The target was a bacterial acyl-(acyl-carrier-protein)–UDP-N-acetylglucosamine O-acyltransferase.

Target sequence: MAYAHIAHDCVVGSNVIMANCATLAGHVEVDNYVIFGGLCAVHQFCRIGKYAFISGLTGIPKDVPPYIIAAGPRAKPYGLNVVGLERHNFSKEEILILKKAYRLLFRSSLPLNTSLKIIQEELEGKHIEELVDFITNSKRGICR

Starting binder sequence: DEYFKIKLGNNTILIADGESVKKKFGGDKPVVSFEFKDGKLRVLREISFDSFSDDLRIKKIRLRR

Predicted complex (target, then binder):
Amino acid sequence: MAYAHIAHDCVVGSNVIMANCATLAGHVEVDNYVIFGGLCAVHQFCRIGKYAFISGLTGIPKDVPPYIIAAGPRAKPYGLNVVGLERHNFSKEEILILKKAYRLLFRSSLPLNTSLKIIQEELEGKHIEELVDFITNSKRGICR
Amino acid sequence: DEYFKIKLGNNTILIADGESVKKKFGGDKPVVSFEFKDGKLRVLREISFDSFSDDLRIKKIRLRR
Repeated sequence: MAYAHIAHDCVVGSNVIMANCATLAGHVEVDNYVIFGGLCAVHQFCRIGKYAFISGLTGIPKDVPPYIIAAGPRAKPYGLNVVGLERHNFSKEEILILKKAYRLLFRSSLPLNTSLKIIQEELEGKHIEELVDFITNSKRGICR
Repeated sequence: DEYFKIKLGNNTILIADGESVKKKFGGDKPVVSFEFKDGKLRVLREISFDSFSDDLRIKKIRLRR
């Protein structure tokens, strides 16, 4: 049985999949290539970054950065979405660079601004620029 | 030309750039609507989909002339 709900004023990108009972509250923005597992719920005004994978039964109270797996009833990052990135022809070098950024952001115990500074100083590439831009422009803050 | 293809079970809708579509998916209510404009698919009114089989899939596509 499949059922999905998209509330008013949501914006949905290309190649988005919503599994059974995935629910978006109002004013949610979903970037390209996002996949929602079943029974996910997204709080109003959240933005879901490109290539994110939202595991089943996930509750999203804040923005989800691009390229990551988010899970849990109060969503936390659970790694880089390597499978999705490989499926969309990201190179091994691009994925490695994103893994380094992921570790700095989510495994280092550093303050967010410190992690962003290190990423901007030491890592480069279009995907890094998009990741940093997403996080710095987040109005609700990100899931950490 | 570009379209958003929205698929839920056996129901498929194509929405062309610059178009709005109002559609009922099963039953009588509610009527829901989408707008494809400026490369984005915007939900003008909230929507609910009922299906017994498949995920909701939304994909921008390009039809060949």

All structures and binding effects here were computed rather than measured, and may be mistaken.

The first design made F52S, D55E, I58L and K60Q in the binder, the first two in a loop and the others in strand 7. The starting binder, which served as the working design, had no reliable placement on the target, so the old residues had no assignable contacts. The variant scored below it and was likewise unplaced, leaving no structural explanation.

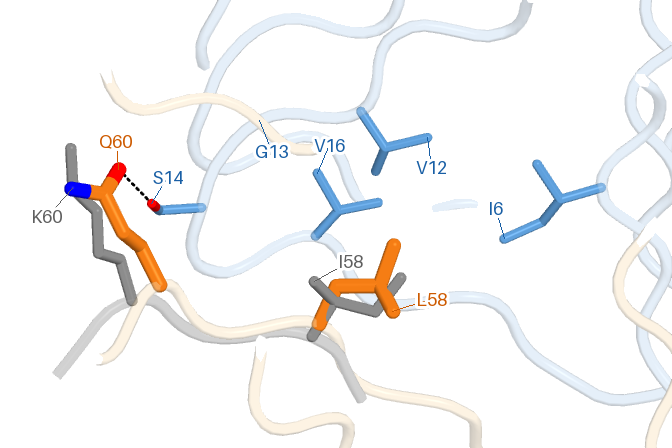
I58L and K60Q near target I6, V12, S14 and V16, with old side chains gray, new ones orange and target residues blue. Here and below, any dashes link polar atoms that lie close in one sampled model; the text goes by what most predictions agree on, which may be fewer bonds.

F49T in strand 6 and K59F in strand 7 removed one aromatic ring and added another, at positions with no known partners. The result was a predicted loss, and the binding mode remained undefined.

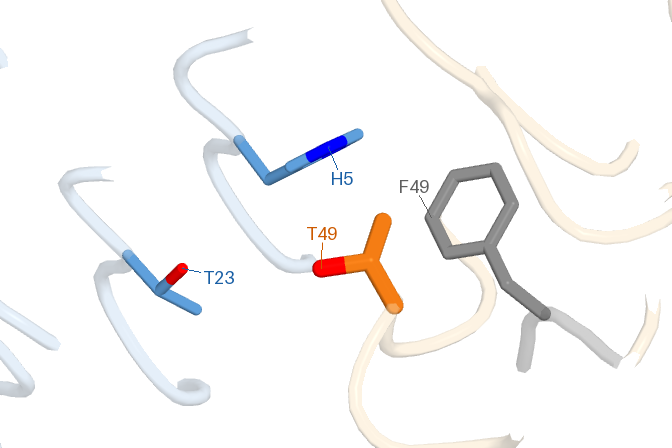
F49T near target H5 and T23, with the old binder laid onto the new pose.

The next design combined R42S in strand 5, I47Q and F49I in strand 6, and F52N in a loop, again without contacts to go on. This more polar set was computed to be unfavorable. No dependable pose emerged to show why.

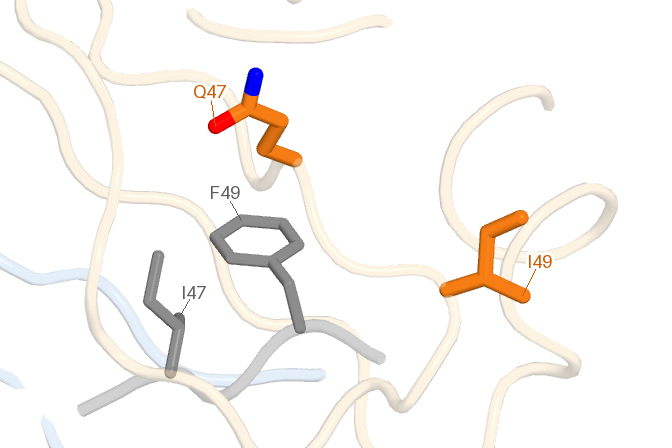
I47Q and F49I, with the old binder laid onto the new pose and no target residue close enough to draw.

E46D and D50E changed the lengths of acidic loop residues in the still unplaced binder, while I58V and K60I altered strand 7. By the model, this design was less likely to bind. Its position was also uncertain, and the starting sequence remained the working design.

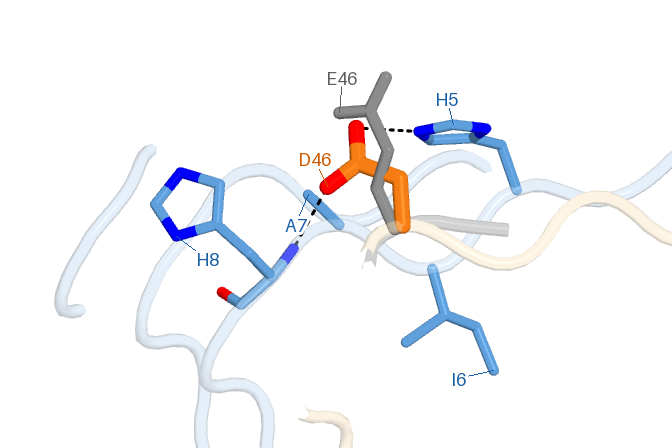
E46D beside target H5, I6, A7 and H8.

V43F enlarged a hydrophobic residue in strand 5, and E46D shortened the nearby loop acid; neither old residue had an established partner. The pair brought a large predicted gain and became the working design. The binder now had a defined pose. F43 lay against target I6, C10 and V12, with backbone hydrogen bonds to the backbone of target D9 and C10. D46 rested on target H5 and A7 and hydrogen-bonded to the H8 backbone. The ring probably covered a hydrophobic patch better than valine could, while the short carboxylate may have anchored the loop. E46D had not helped in different company, but neither substitution was tested alone.

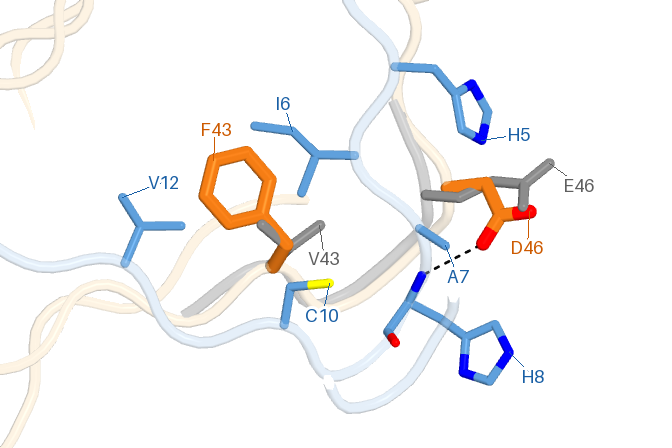
V43F and E46D among target H5, I6, A7, H8, C10 and V12.

F52Y added a hydroxyl to a loop residue that only grazed target A2, and K59V shortened a strand 7 residue lying against target N15. The design scored far below the working design and had no reliable pose. Such modest original contacts did not explain so large a drop.

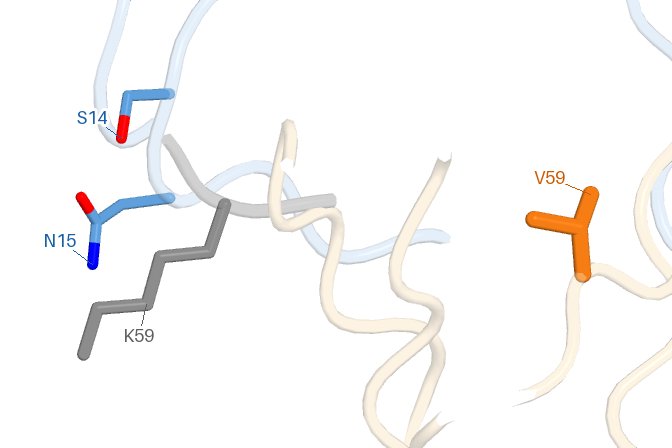
K59V near target S14 and N15, with the variant laid onto the earlier design's pose.

L41V, F43L, I47V and K59H came next. Binder L41 and I47 had paired through their backbones with target V12 and I6, respectively; F43 had covered target I6, C10 and V12, and K59 had touched target N15. The set was predicted to destabilize the complex greatly, and the binder's placement became uncertain. Leucine may have been too small to replace the ring at 43, though the other substitutions could have contributed.

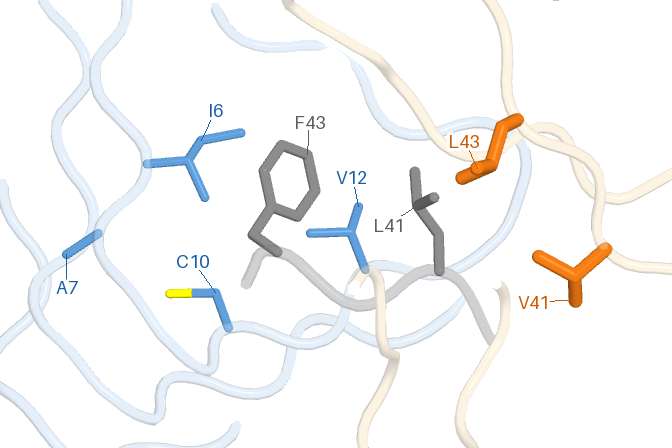
F43L and L41V near target I6, A7, C10 and V12, with the variant laid onto the earlier design's pose.

Another design carried F4Q, D46N, I47L and F49W. In strand 1, F4 had covered target G13 and S14. D46 had held the target's H5–H8 stretch, and I47 and F49 had made backbone hydrogen bonds to target I6 and A4. A large predicted loss followed, with no trustworthy pose. Removing the ring at 4 or the charge at 46 could have been responsible, as could the reshaping of strand 6.

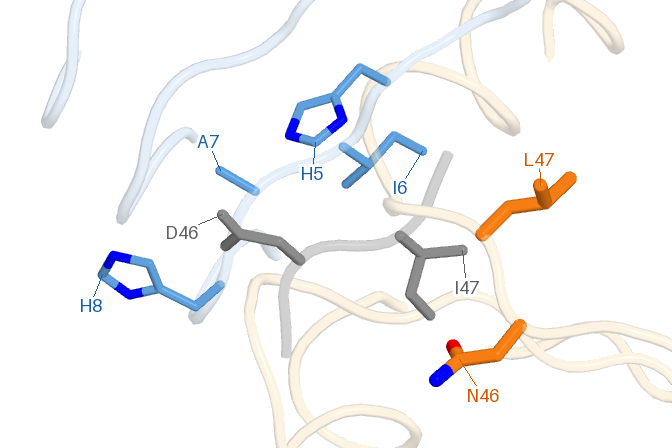
D46N and I47L near target H5 through H8, with the variant laid onto the earlier design's pose.

I47L was then paired with S51Y. The old residues had bonded backbone to backbone with the target, I47 with I6 and the loop residue S51 with A2. This design was much less likely to bind, by the model, and lacked a settled position. Either side chain could have disturbed the backbone alignment indirectly.

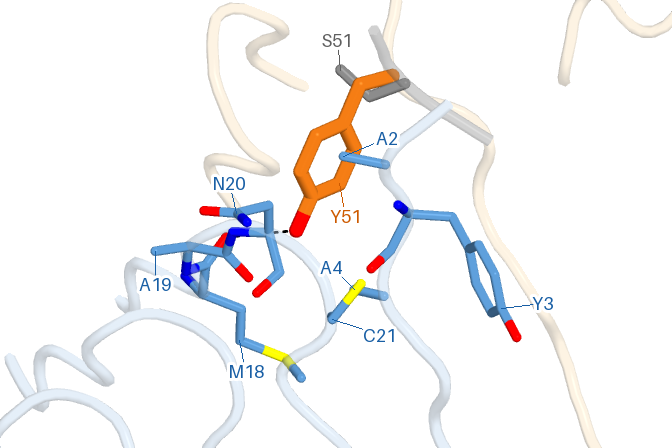
S51Y near target A2, Y3, A4 and M18 through C21.

R42W and S51W put tryptophans where R42 had leaned on target V11 and S51 had bonded to the target A2 backbone. They were computed to be strongly unfavorable, and the pose was no longer dependable. Crowding was one possible cause, though no contact showed it.

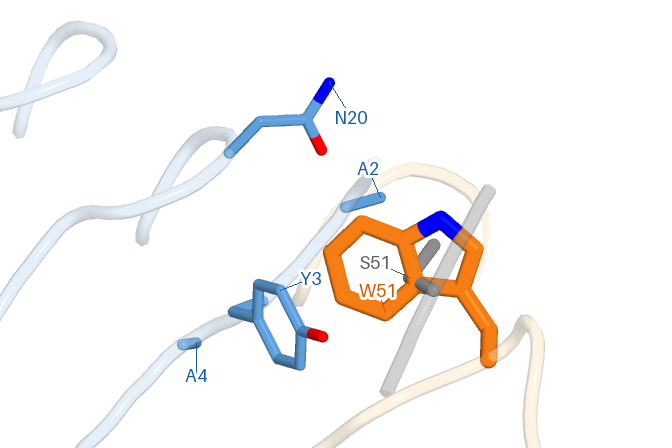
S51W near target A2, Y3, A4 and N20.

S48Y and D55L replaced small polar residues. In strand 6, S48 had touched target Y3 and hydrogen-bonded to H5, while the loop residue D55 had rested on target I17 and A19. The design scored well below the working design. Y48 lay against target H5 without the hydrogen bond or the Y3 contact, L55 kept the same neighbors, and binder F43 left target C10. A hydrophobic residue at 55 thus gained no new partner, and the aspartate may have mattered for the loop's shape or solvation.

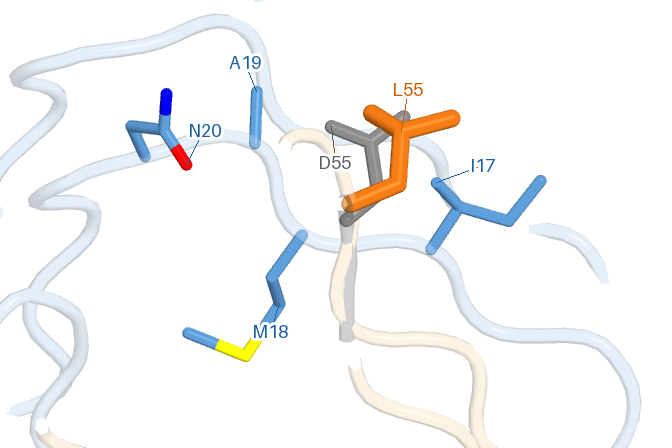
D55L beside target I17, M18, A19 and N20.

R42Q, S51A, D55I and L56F spanned both sides of that loop. R42 had contacted target V11, S51 the target A2 backbone, and D55 target I17 and A19. L56, in strand 7, had nestled against target A4 and M18 and paired with the M18 backbone. The predicted loss was large, and the binder could not be placed reliably. The acid at 55 was again missing, and a ring may have fitted poorly at 56, but the causes could not be separated.

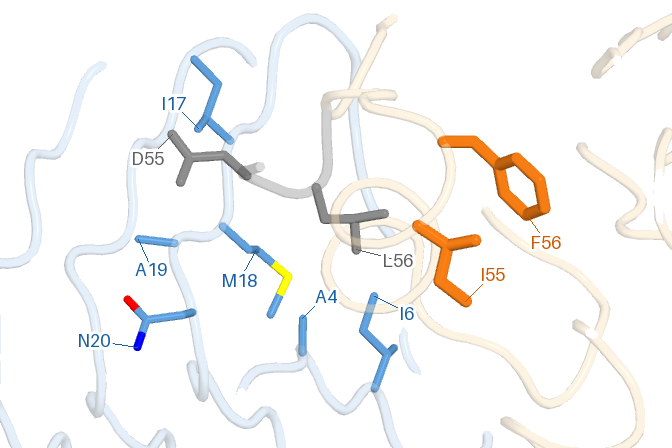
L56F and D55I near target A4, I6 and I17 through N20, with the variant laid onto the earlier design's pose.

The following design made D46V, F49L, D50I and I58R. D46 had bonded to the target H8 backbone, F49 had paired with target A4, and D50 had brushed target A2 and Y3. I58 had lain against target V12 and paired with the backbone of N15 and V16. The model predicted marked destabilization of the complex and gave no firm pose. Valine cannot make a side-chain hydrogen bond, and arginine put a charge at a hydrophobic contact; either could have been costly.

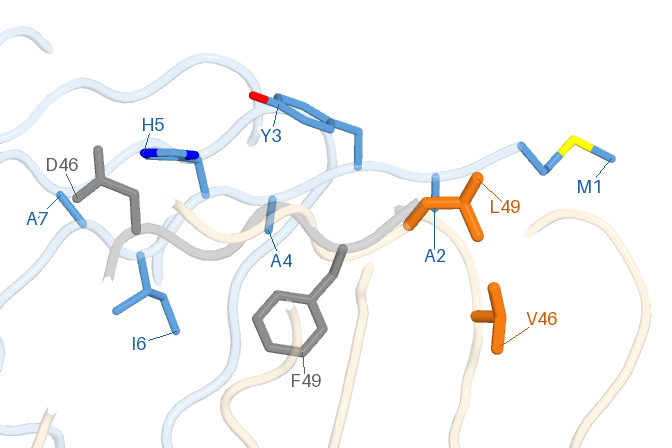
F49L and D46V along target M1 through A7.

F4Y, L41F, S48L and R57A were tested together. F4 had covered target G13 and S14, L41 had paired with target V12, S48 had met target Y3 and H5, and R57 had lain along target I17. The combination was computed to be highly unfavorable, leaving the binding mode unresolved. Alanine probably could not replace the packing of arginine's long stem, although no single cause stood out.

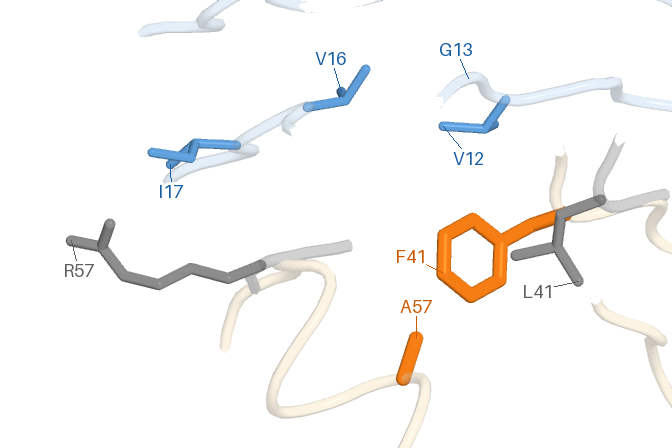
L41F and R57A near target V12, G13, V16 and I17.

L8A, R45T, I47A and K59E trimmed side chains and reduced positive charge. L8, in strand 1, had no persistent target contact, and the loop residue R45 only skimmed target I6, A7 and H8. I47 had paired with the target I6 backbone, and K59 had touched target N15. The variant scored above the working design and replaced it. A8 stayed clear of the target, T45 kept the light contacts, and A47 kept the backbone bond. E59 just reached target S14 and N15, and binder F43 no longer touched target C10. These contacts did not explain the gain, which may have reflected charge or the binder's own packing.

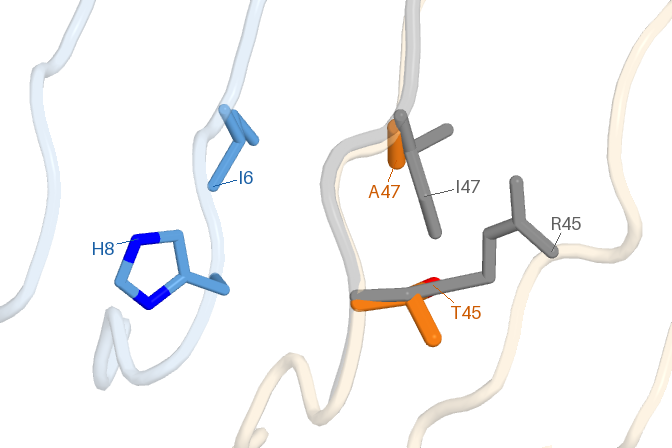
I47A and R45T near target I6 and H8.

On this background, D46W and D50E changed loop residues. D46 had rested on target H5 and A7 and bonded to the H8 backbone, while D50 had slight contact with target A2 and Y3. By the model, the variant was less likely to bind. W46 kept the packing but lost the hydrogen bond, and E50 settled against target Y3. The added packing apparently did not make up for the missing polar anchor.

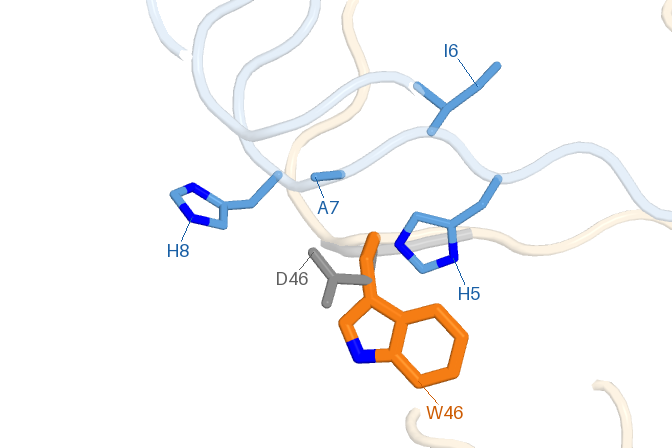
D46W beside target H5, I6, A7 and H8.

I13A shortened a strand 2 residue with no lasting target contact, and S48F replaced the serine that hydrogen-bonded to target H5. The design scored about level with the working design, which was retained. A13 remained off the interface, and F48 lay against target Y3 and H5. Binder F49 gained contact with target I6, while binder D46 lost its packing on target H5. New packing may have offset the lost interactions, suggesting that the serine's hydrogen bond was replaceable.

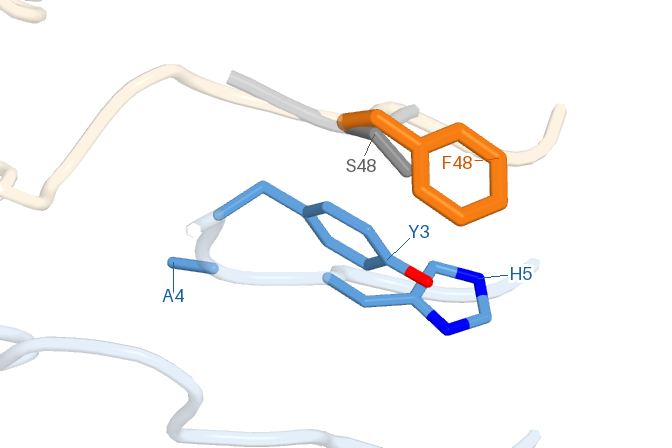
S48F near target Y3, A4 and H5.

L41F and D55A changed the residue paired with the target V12 backbone and the one resting on target I17 and A19. They were predicted to destabilize the complex substantially. F41 kept its backbone bond, but A55 only grazed target M18. Binder G39 gained hydrogen bonds to target S14, and binder K40 met target G13. Meanwhile binder F4, L56 and R57 lost their packing on target G13, A4 and I17, respectively. The interface seemed to have shifted at the expense of strand 7, and either substitution could have driven this.

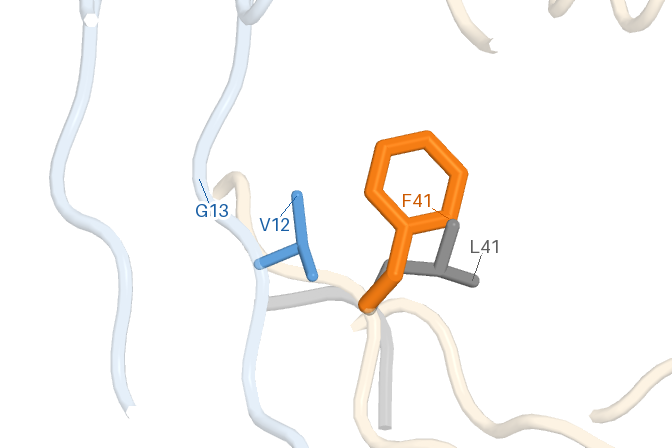
L41F beside target V12 and G13.

The best design overall carried V43F and E46D together with L8A, R45T, I47A and K59E. It scored far above the start and had a confidently predicted interface.

Final binder sequence: DEYFKIKAGNNTILIADGESVKKKFGGDKPVVSFEFKDGKLRFLTDASFDSFSDDLRIEKIRLRR

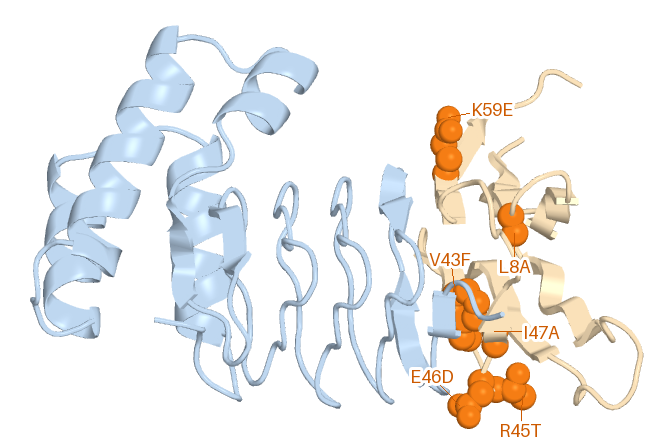
The final complex, with the target pale blue, the binder pale orange and the side chains that differ from the start as orange spheres.

Against this target, the predictions favored strands that pair with its N-terminal backbone: binder 47 and 49 with target I6 and A4, binder 41 and 43 with target V12, D9 and C10, and binder 56 and 58 with target M18, N15 and V16. Alanine sufficed at 47.

The favored hydrophobic contacts were an aromatic F43 over target I6 and V12, aliphatic L56 against target A4 and M18, I58 against target V12, and F4 over target G13 and S14. A short acid at 46 suited the target H8 backbone, and D55 lay on target I17 and A19. Position 48 accepted serine, bonding to target H5, or phenylalanine in one pairing. Long basic side chains completed the modelled interface: binder K40 and R42 lay on target V11, K40 formed a salt bridge with target E29, R57 lay along target I17, and K60 bonded through a backbone hydrogen bond to target S14.

The predictions argued against replacing F43, D46 or D55, and against exchanging L41, R42 or S51 for the residues tried, whether larger or smaller. Because every design carried several substitutions, these preferences were firmer for the combinations than for any one position.